# Chorismate mutase and a nanobody: one substitution after another

Our target is bacterial chorismate mutase, and our binder is a nanobody, with each chain numbered sequentially.

Target sequence: MADDKIEELRREIDEINDILLSLIADRQEISVAIGAIKVSRGLELYSEEREAELLEKFREDALERDLDPEYVEELMRVVLEHSRAAQRRIVGGGS

Starting nanobody: EVQLVESGGGLVQAGGSLRLSCVASGINIAGKLLAWYRQPPGNERDWVATIFRDDAYYADSVKGRFTVSRDNAKNTLYLQMNSLEPEDTATYYCWDERKDIWGQGTLVTVSS

A model of the two together, with the target as the first chain:
Amino acid sequence: MADDKIEELRREIDEINDILLSLIADRQEISVAIGAIKVSRGLELYSEEREAELLEKFREDALERDLDPEYVEELMRVVLEHSRAAQRRIVGGGS
Amino acid sequence: EVQLVESGGGLVQAGGSLRLSCVASGINIAGKLLAWYRQPPGNERDWVATIFRDDAYYADSVKGRFTVSRDNAKNTLYLQMNSLEPEDTATYYCWDERKDIWGQGTLVTVSS
Repeated sequence: MADDKIEELRREIDEINDILLSLIADRQEISVAIGAIKVSRGLELYSEEREAELLEKFREDALERDLDPEYVEELMRVVLEHSRAAQRRIVGGGS
Repeated sequence: EVQLVESGGGLVQAGGSLRLSCVASGINIAGKLLAWYRQPPGNERDWVATIFRDDAYYADSVKGRFTVSRDNAKNTLYLQMNSLEPEDTATYYCWDERKDIWGQGTLVTVSS
């Protein structure tokens, strides 16, 4: 009886996790494409100022959604780190 | 099981052309990010070109000479290489971003 309610909520979390993973995969693919564009145009892949602006925007967006801005910032720092790594793989092996 | 298989490499004189193929199995490539890389003898793997959705992007060293394309019906990625130079000599690999997998490579040798 009580296990039925927990299992139902766990299935809902599983569905959300599937969507979350799909969005992470899509974001990574777009990040790699952006990296290719930047390299083809001679642009730099990383800007400390641009990342600081993006993180501040994420904090503001978190507040609009009733999320802890510190939590969202920590999450997005990991996401941005992986985006930079994915972009560097585009040009990896070169000088 | 996902596989990428390159073909079309060979020996060609400078100024010549080759078309490389990369046949994908186990995944659908339509609209997805795929890339060509090359590894010159004794050197690291260098990025050559990327295709994503309807767009293509190129390293400076190959712009205007190389064209990446795909045929969704054949699930195949192509690299058309024109005006080949000895510096283009390398093993060419295709790469699928989603699975982070590589083909076995196909050797292109450009003689002067």

None of the nanobodies here has been made or tested; the structures and the binding effects alike are computed predictions.

## L33F

Our first design carries L33F, in CDR1, and is expected to reduce affinity strongly against the parent sequence, which for now is the starting nanobody. In the parent, Leu33 packs against the target's Glu29, Val32 and Ala33, and its backbone hydrogen-bonds to Glu29. With Phe33, the model gives no reliable placement, so we can't read the new contacts. One inference is that the bulkier ring fits poorly here. The parent stays.

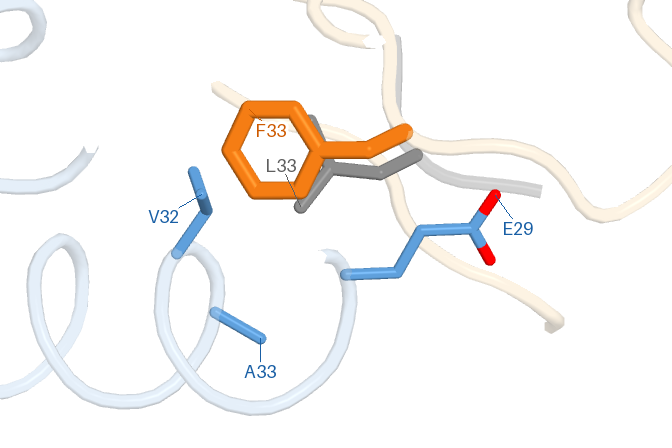
L33F in close-up, with the old side chain in gray, the new one in orange, and target residues Glu29, Val32 and Ala33 in blue. Only one of the repeated predictions is pictured each time, with dashes for its possible hydrogen bonds; only those that persist from model to model count as bonds in the text.

## Y57L

Now to CDR2, and Y57L. This substitution is predicted to be deleterious, though less severely than the last. The parent's Tyr57 lies against the target's Ala36 and Ile37. The model can't place the Leu57 variant with confidence. Leucine is smaller than tyrosine and has no ring, so it may cover less of that patch. We keep Tyr57.

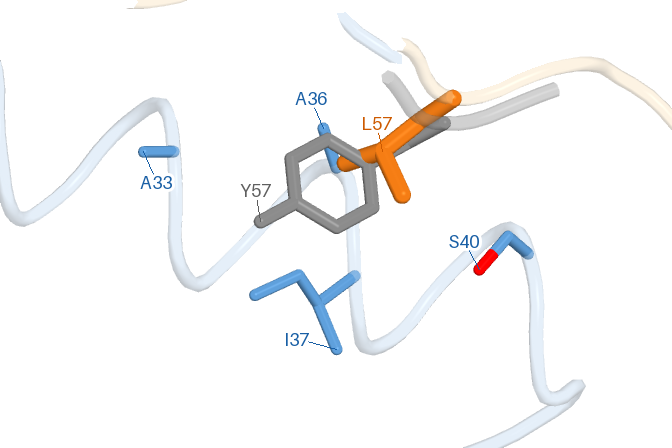
Y57L in close-up, with target residues Ala33, Ala36, Ile37 and Ser40.

## L33H/F52I

Here two substitutions arrive together, L33H in CDR1 and F52I in CDR2, and the pair is expected to reduce affinity strongly. We have met Leu33. Phe52 is its neighbor at the interface, packing on the target's Glu29, Ile30 and Ala33. The variant has no dependable pose. Histidine is more polar than leucine, and isoleucine lacks phenylalanine's ring; either could hurt, and this design can't tell us which does. Neither is kept.

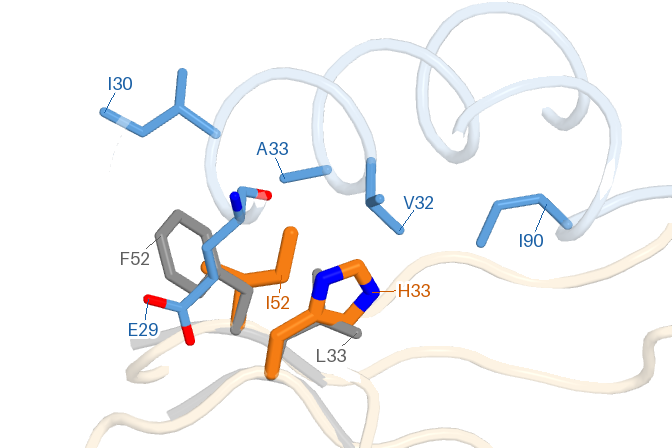
L33H/F52I laid onto the earlier design's pose, with target residues Glu29, Ile30, Val32, Ala33 and Ile90.

## Y58S

Next comes Y58S, one position along from Tyr57, and it is predicted to be roughly neutral. The parent's Tyr58 makes only light contact with the target's Ser40, and Ser58 does much the same. With so little resting on this side chain, a small effect is unsurprising. The parent sequence is unchanged.

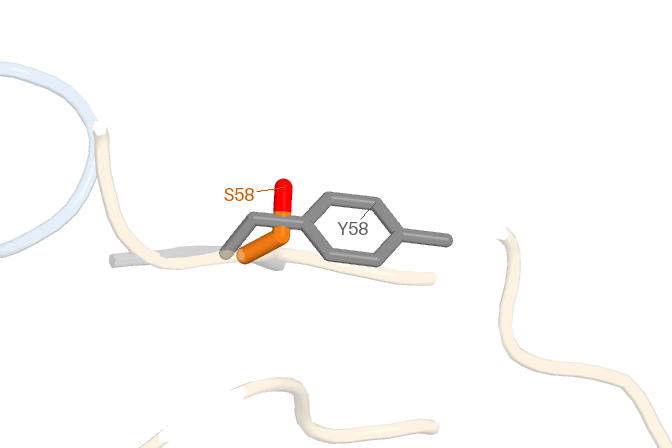
Y58S in close-up; no target residue is close enough to be drawn.

## Y57M/Y58F

Staying in CDR2, we take Y57M and Y58F together. The pair is predicted to be beneficial, and both substitutions enter the parent sequence. Met57 still packs on the target's Ala36 and Ile37. At position 58, the backbone now hydrogen-bonds to Ser40, and the binder's Lys63 gains a hydrogen bond to that same serine. The added contacts gather around Ser40, which may be where the gain comes from, but we can't divide the credit between the two.

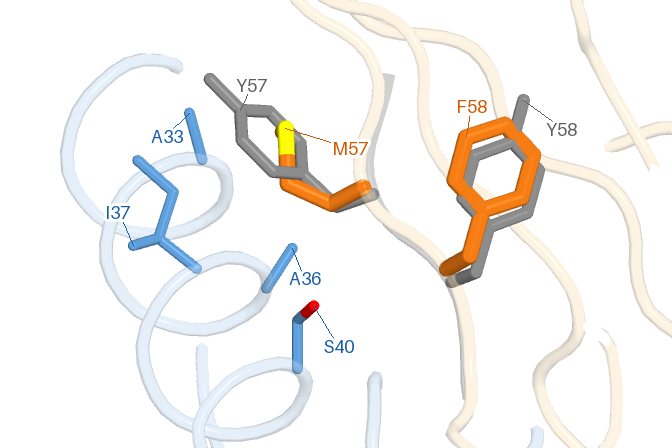
Y57M/Y58F in close-up, with target residues Ala33, Ala36, Ile37 and Ser40.

## G31L/D100S

This design joins G31L in CDR1 to D100S in CDR3, and a large loss of affinity is expected. In the parent, Gly31 just grazes the target's Glu29, while Asp100 forms a salt bridge with Arg89. No trustworthy pose comes back. Serine has no charge to offer Arg89, and leucine adds bulk where there was none. Either might contribute, so neither takes the blame alone, and both are dropped.

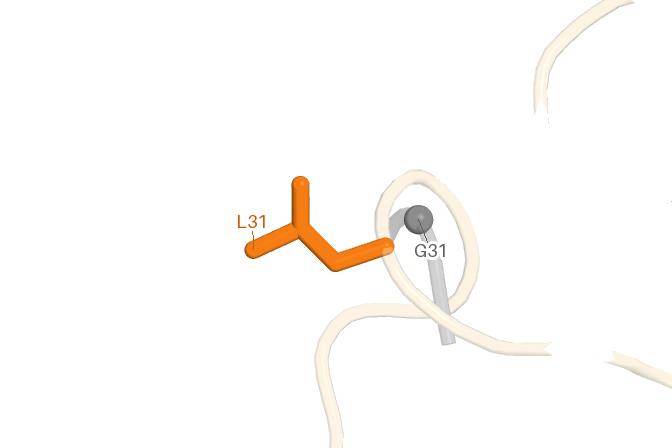
G31L in close-up; no target residue is close enough to be drawn.

## W95Y/E97Y

Two tyrosines go into CDR3: W95Y and E97Y. Together they are predicted to be strongly deleterious. The parent's Trp95 has only a slight contact with the target's Arg89. Glu97 is busier: it hydrogen-bonds to Gln28 and packs on Glu29 and Val32, although its negative charge sits close to that of Glu29. The model settles on no clear placement for the variant. Swapping the acid for tyrosine removes the like charge but adds a bulky ring, and the change at 95 clouds the reading. The parent stands.

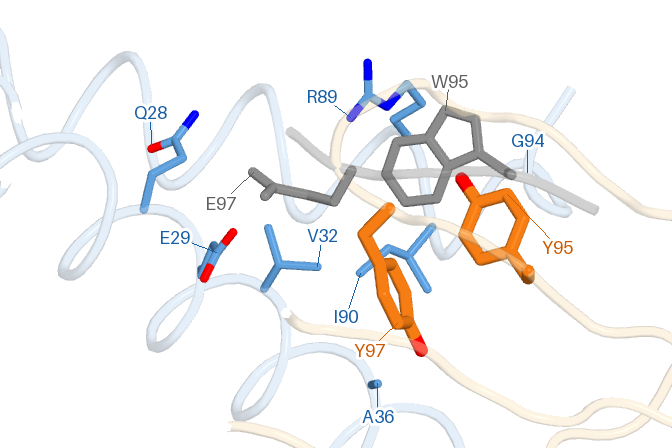
W95Y/E97Y in close-up, with target residues Gln28, Glu29, Val32, Ala36, Arg89, Ile90 and Gly94.

## F52N/E97L

We return to position 52 with F52N, paired with E97L. This combination is expected to reduce affinity by a wide margin. Phe52 packs on the target's Glu29, Ile30 and Ala33, and Glu97 has the contacts we just saw. The variant's pose is too uncertain to read. Asparagine is small and polar, a poor stand-in for phenylalanine beside Ile30 and Ala33. Leu97 can't be judged separately, and neither change is carried on.

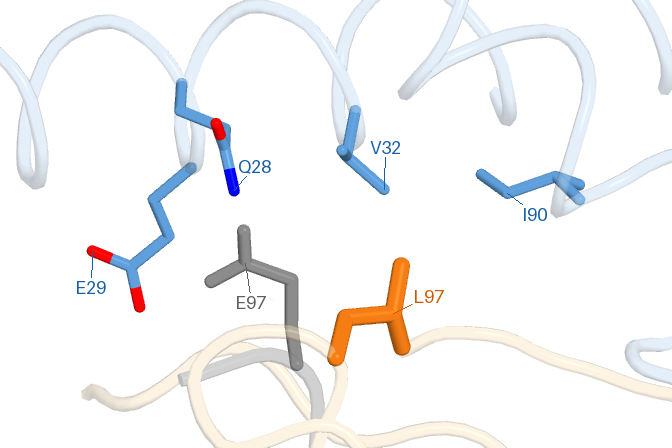
E97L laid onto the earlier design's pose, with target residues Gln28, Glu29, Val32 and Ile90.

## K32N/F52Y

Now K32N in CDR1 with F52Y in CDR2, a pair predicted to be strongly deleterious. The parent's Lys32 makes a salt bridge with the target's Glu29, beside the packing of Phe52. Once again there is no firm pose. Asn32 is uncharged and can't replace that salt bridge; Tyr52 keeps the ring but adds a polar hydroxyl. Which matters more, we can't say. We go back to Lys32 and Phe52.

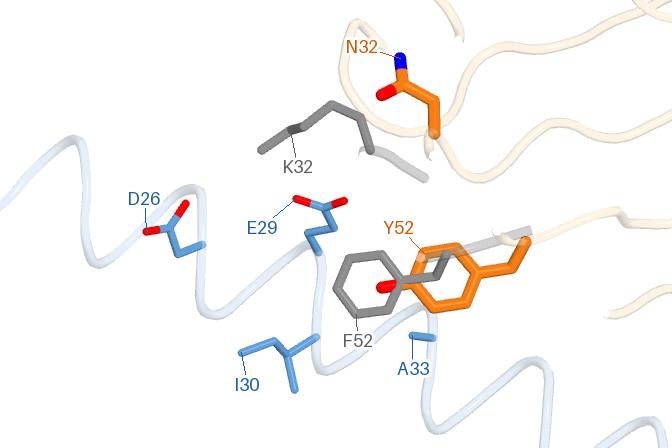
K32N/F52Y in close-up, with target residues Asp26, Glu29, Ile30 and Ala33.

## F52Q

This time position 52 changes alone, as F52Q, and affinity is expected to fall sharply. That makes this a cleaner test: Phe52's packing on the target's Glu29, Ile30 and Ala33 is all that is directly replaced. The model can't place the variant reliably. A likely reason is that glutamine's polar side chain suits Ile30 and Ala33 less well than an aromatic ring. Phe52 stays.

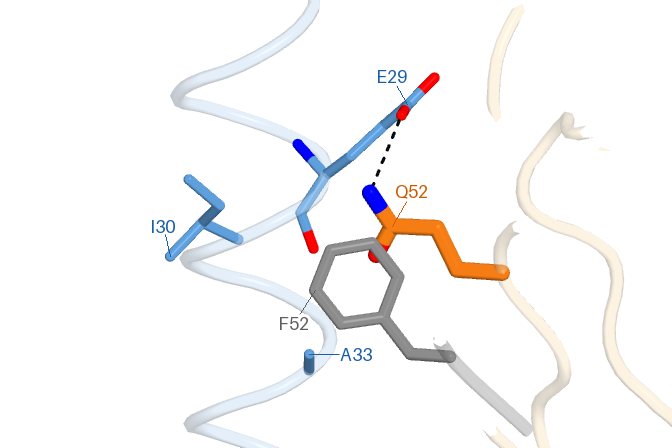
F52Q in close-up, with target residues Glu29, Ile30 and Ala33.

## E97Q

Back to CDR3 for a single substitution, E97Q. It is predicted to be strongly beneficial, and it joins the parent sequence. The contact list actually gets shorter. Glu97's hydrogen bond to the target's Gln28 and its packing on Val32 go, as does a hydrogen bond from the binder's Tyr37 to the backbone of Ile90. Gln97 still packs on Glu29. What the change removes is a negative charge facing Glu29's own, and that relief is the probable explanation.

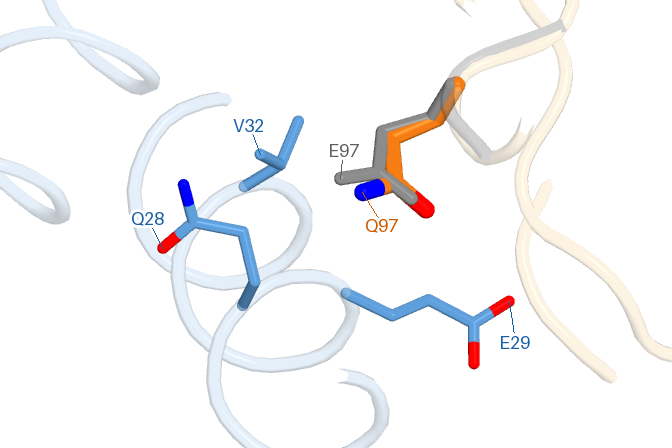
E97Q in close-up, with target residues Gln28, Glu29 and Val32.

## L33V/F52K

L33V and F52K come next, as a pair, and a large drop in affinity is expected. Both parent residues pack on the target's Glu29 and Ala33, with Leu33 also reaching Val32 and Phe52 reaching Ile30. The variant yields no convincing pose. Valine is smaller than leucine, and lysine puts a charge beside nonpolar Ile30 and Ala33. The two effects remain tangled, and the parent holds.

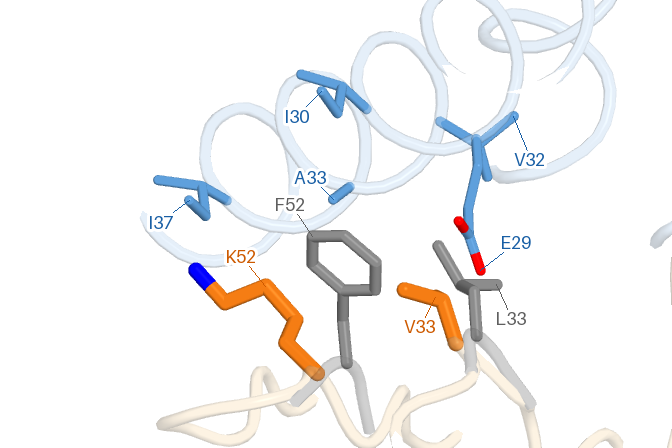
L33V/F52K laid onto the earlier design's pose, with target residues Glu29, Ile30, Val32, Ala33 and Ile37.

## F52A/D100R

Here F52A is combined with D100R, and the result is predicted to be strongly deleterious. Ala52 gives up most of the bulk that Phe52 sets against Glu29, Ile30 and Ala33. Arg100 replaces an acid that pairs with the target's Arg89, putting two positive charges near each other. Both are plausible problems, but with no solid pose we can't weigh them. Neither goes forward.

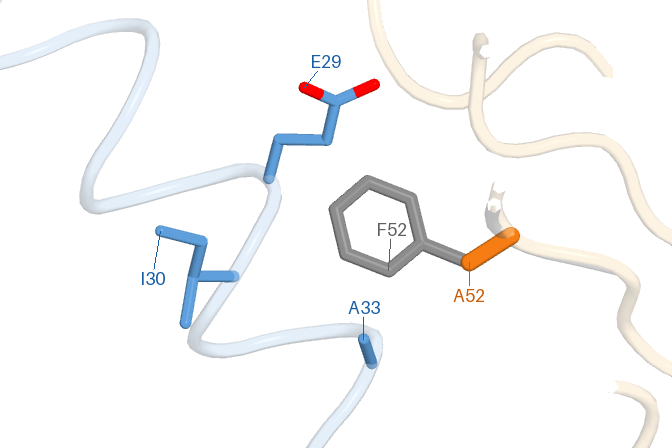
F52A laid onto the earlier design's pose, with target residues Glu29, Ile30 and Ala33.

## R53G/D100E

Our next pair is R53G in CDR2 and D100E in CDR3. It, too, is expected to reduce affinity strongly. Arg53 has just a passing contact with the target's Ile30, and Asp100 holds its salt bridge to Arg89. Glu100 keeps the negative charge, so charge alone doesn't explain the loss. Its longer side chain, or the flexibility of glycine at 53, may be at fault; without a clear pose, this stays open. The parent is untouched.

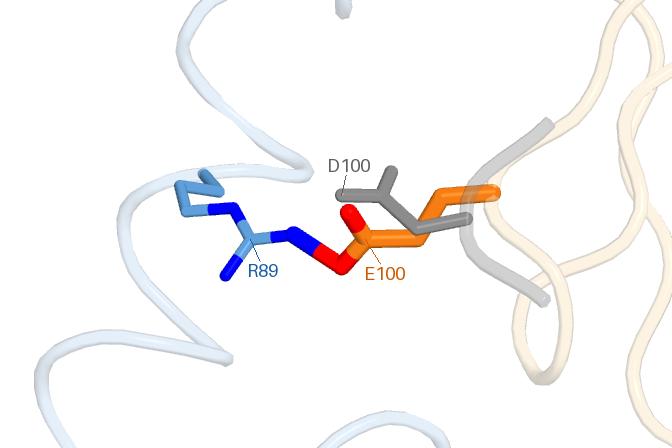
D100E in close-up, with target residue Arg89.

## L33F/F52G

L33F returns, now alongside F52G, and the pair is predicted to be strongly deleterious. This time we do get a pose, and the binder has shifted. Phe33 packs on the target's Glu29 and Ala33 but loses Val32 and the backbone hydrogen bond to Glu29. Gly52 has no stable contact at all. Elsewhere, Asp60 gains a salt bridge with Arg41, while Lys32 loses the one with Glu29. Glycine has no side chain to fill Phe52's place, which may help explain the shift. We revert both.

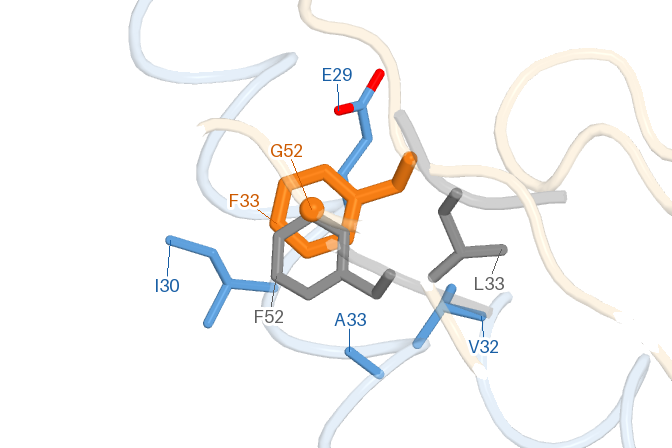
L33F/F52G in close-up, with target residues Glu29, Ile30, Val32 and Ala33.

## F52V/F58L

Two phenylalanines change in this design, F52V and F58L, and affinity is expected to drop heavily. In the parent, Phe52 packs on the target's Glu29, Ile30 and Ala33, and position 58 hydrogen-bonds to Ser40 through its backbone. The model finds no dependable pose. Valine is nonpolar but smaller than phenylalanine and ringless, so it may fill the site poorly. The part played by Leu58 is unknown. Both phenylalanines remain.

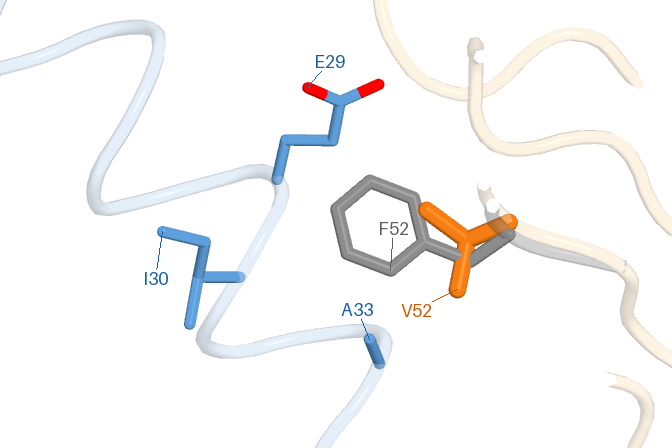
F52V laid onto the earlier design's pose, with target residues Glu29, Ile30 and Ala33.

## D100Q

D100Q now gets a design to itself, and it is predicted to be about neutral. Gln100 loses the salt bridge and only brushes the target's Arg89. Lys32's salt bridge with Glu29 goes as well. In return, the binder's Arg98 packs on Ala25 and forms salt bridges with Asp26 and Glu29. These new charge pairs may offset the lost ones. The parent keeps Asp100 for now.

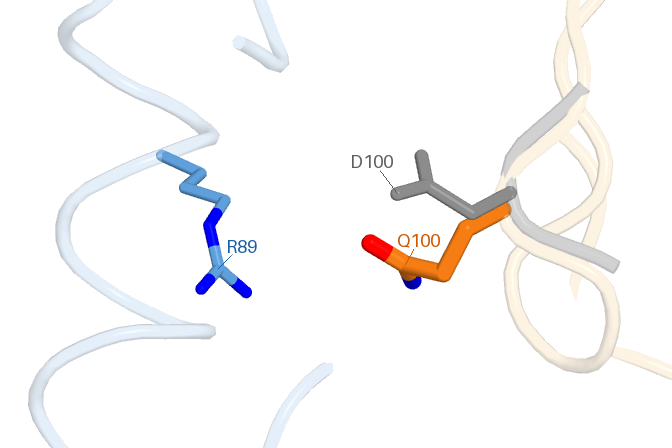
D100Q in close-up, with target residue Arg89.

## M57Y/D100Q

We keep looking at D100Q, this time with M57Y, which restores the original tyrosine. The pair is predicted to be beneficial, and both changes enter the parent sequence. Tyr57 packs on the target's Ala36 and Ile37, giving up Met57's contact with Ala33. Arg98 again reaches Ala25 and Asp26, and Arg45 gains a hydrogen bond to the backbone of Gly93. Since D100Q alone is about neutral, Tyr57 seems to help in this setting, though its own contacts don't show why.

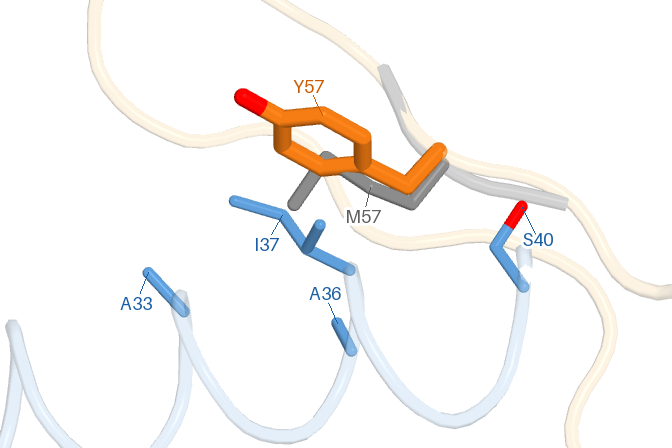
M57Y in close-up, with target residues Ala33, Ala36, Ile37 and Ser40.

## Q97Y

Last, Q97Y in CDR3, which is expected to reduce affinity. Tyr97 touches more of the target than Gln97 does, adding Gln28 and Ala86 to Glu29 and Val32. But Tyr37's packing on Gly94 and Arg45's hydrogen bond to the backbone of Gly93 disappear. Those losses may matter, though the contacts don't settle it. Gln97 stays.

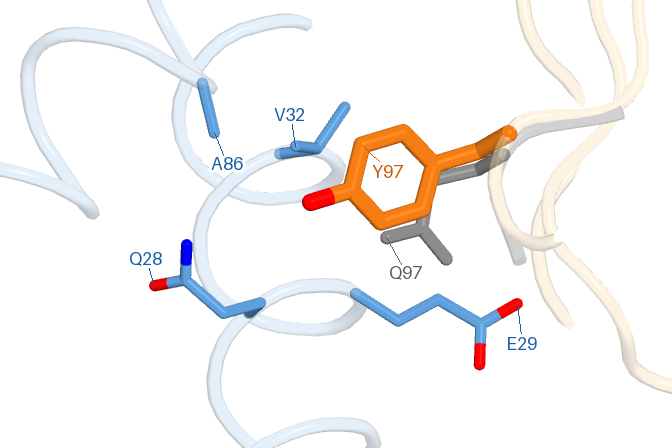
Q97Y in close-up, with target residues Gln28, Glu29, Val32 and Ala86.

## The final nanobody

The best design overall is the M57Y/D100Q one. Against the starting nanobody it carries Y58F, E97Q and D100Q, with Tyr57 back in place, and its predicted affinity is much improved.

Final nanobody: EVQLVESGGGLVQAGGSLRLSCVASGINIAGKLLAWYRQPPGNERDWVATIFRDDAYFADSVKGRFTVSRDNAKNTLYLQMNSLEPEDTATYYCWDQRKQIWGQGTLVTVSS

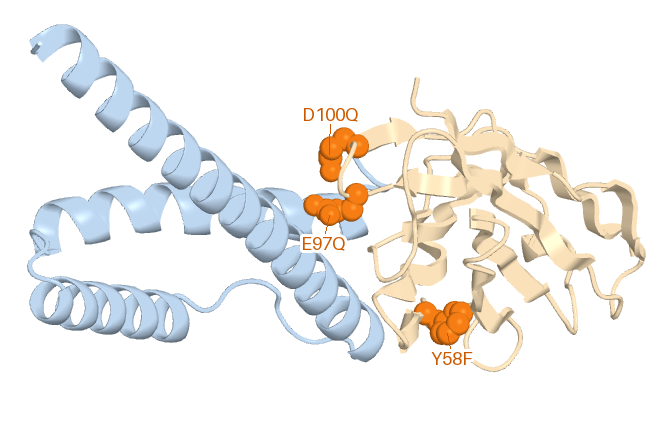
The whole final complex, with the target in pale blue, the binder in pale orange, and the side chains that differ from the start as orange spheres.

## What this target wants from a binder

The predictions favor a nonpolar center. Position 52 wants phenylalanine against the target's Glu29, Ile30 and Ala33: glutamine alone fails badly, and every other replacement fails too, though always in company. Position 33 wants leucine; phenylalanine alone is strongly unfavorable, while histidine and valine were only seen in pairs.

Along Ala36 and Ile37, position 57 favors tyrosine. Methionine is tolerated, and leucine is worse. Near Ser40, position 58 is forgiving: serine is neutral, and phenylalanine sits in the final design, though its own share of the gain was never isolated.

Around the acidic Asp26 and Glu29, the predictions favor avoiding negative charge. Position 97 wants an uncharged, polar glutamine rather than glutamate, and tyrosine there is worse despite its extra contacts. Arg98 supplies welcome positive charge. At position 100, glutamine is accepted in place of aspartate; serine, arginine and glutamate appear only in failing pairs, so their own effects remain uncertain.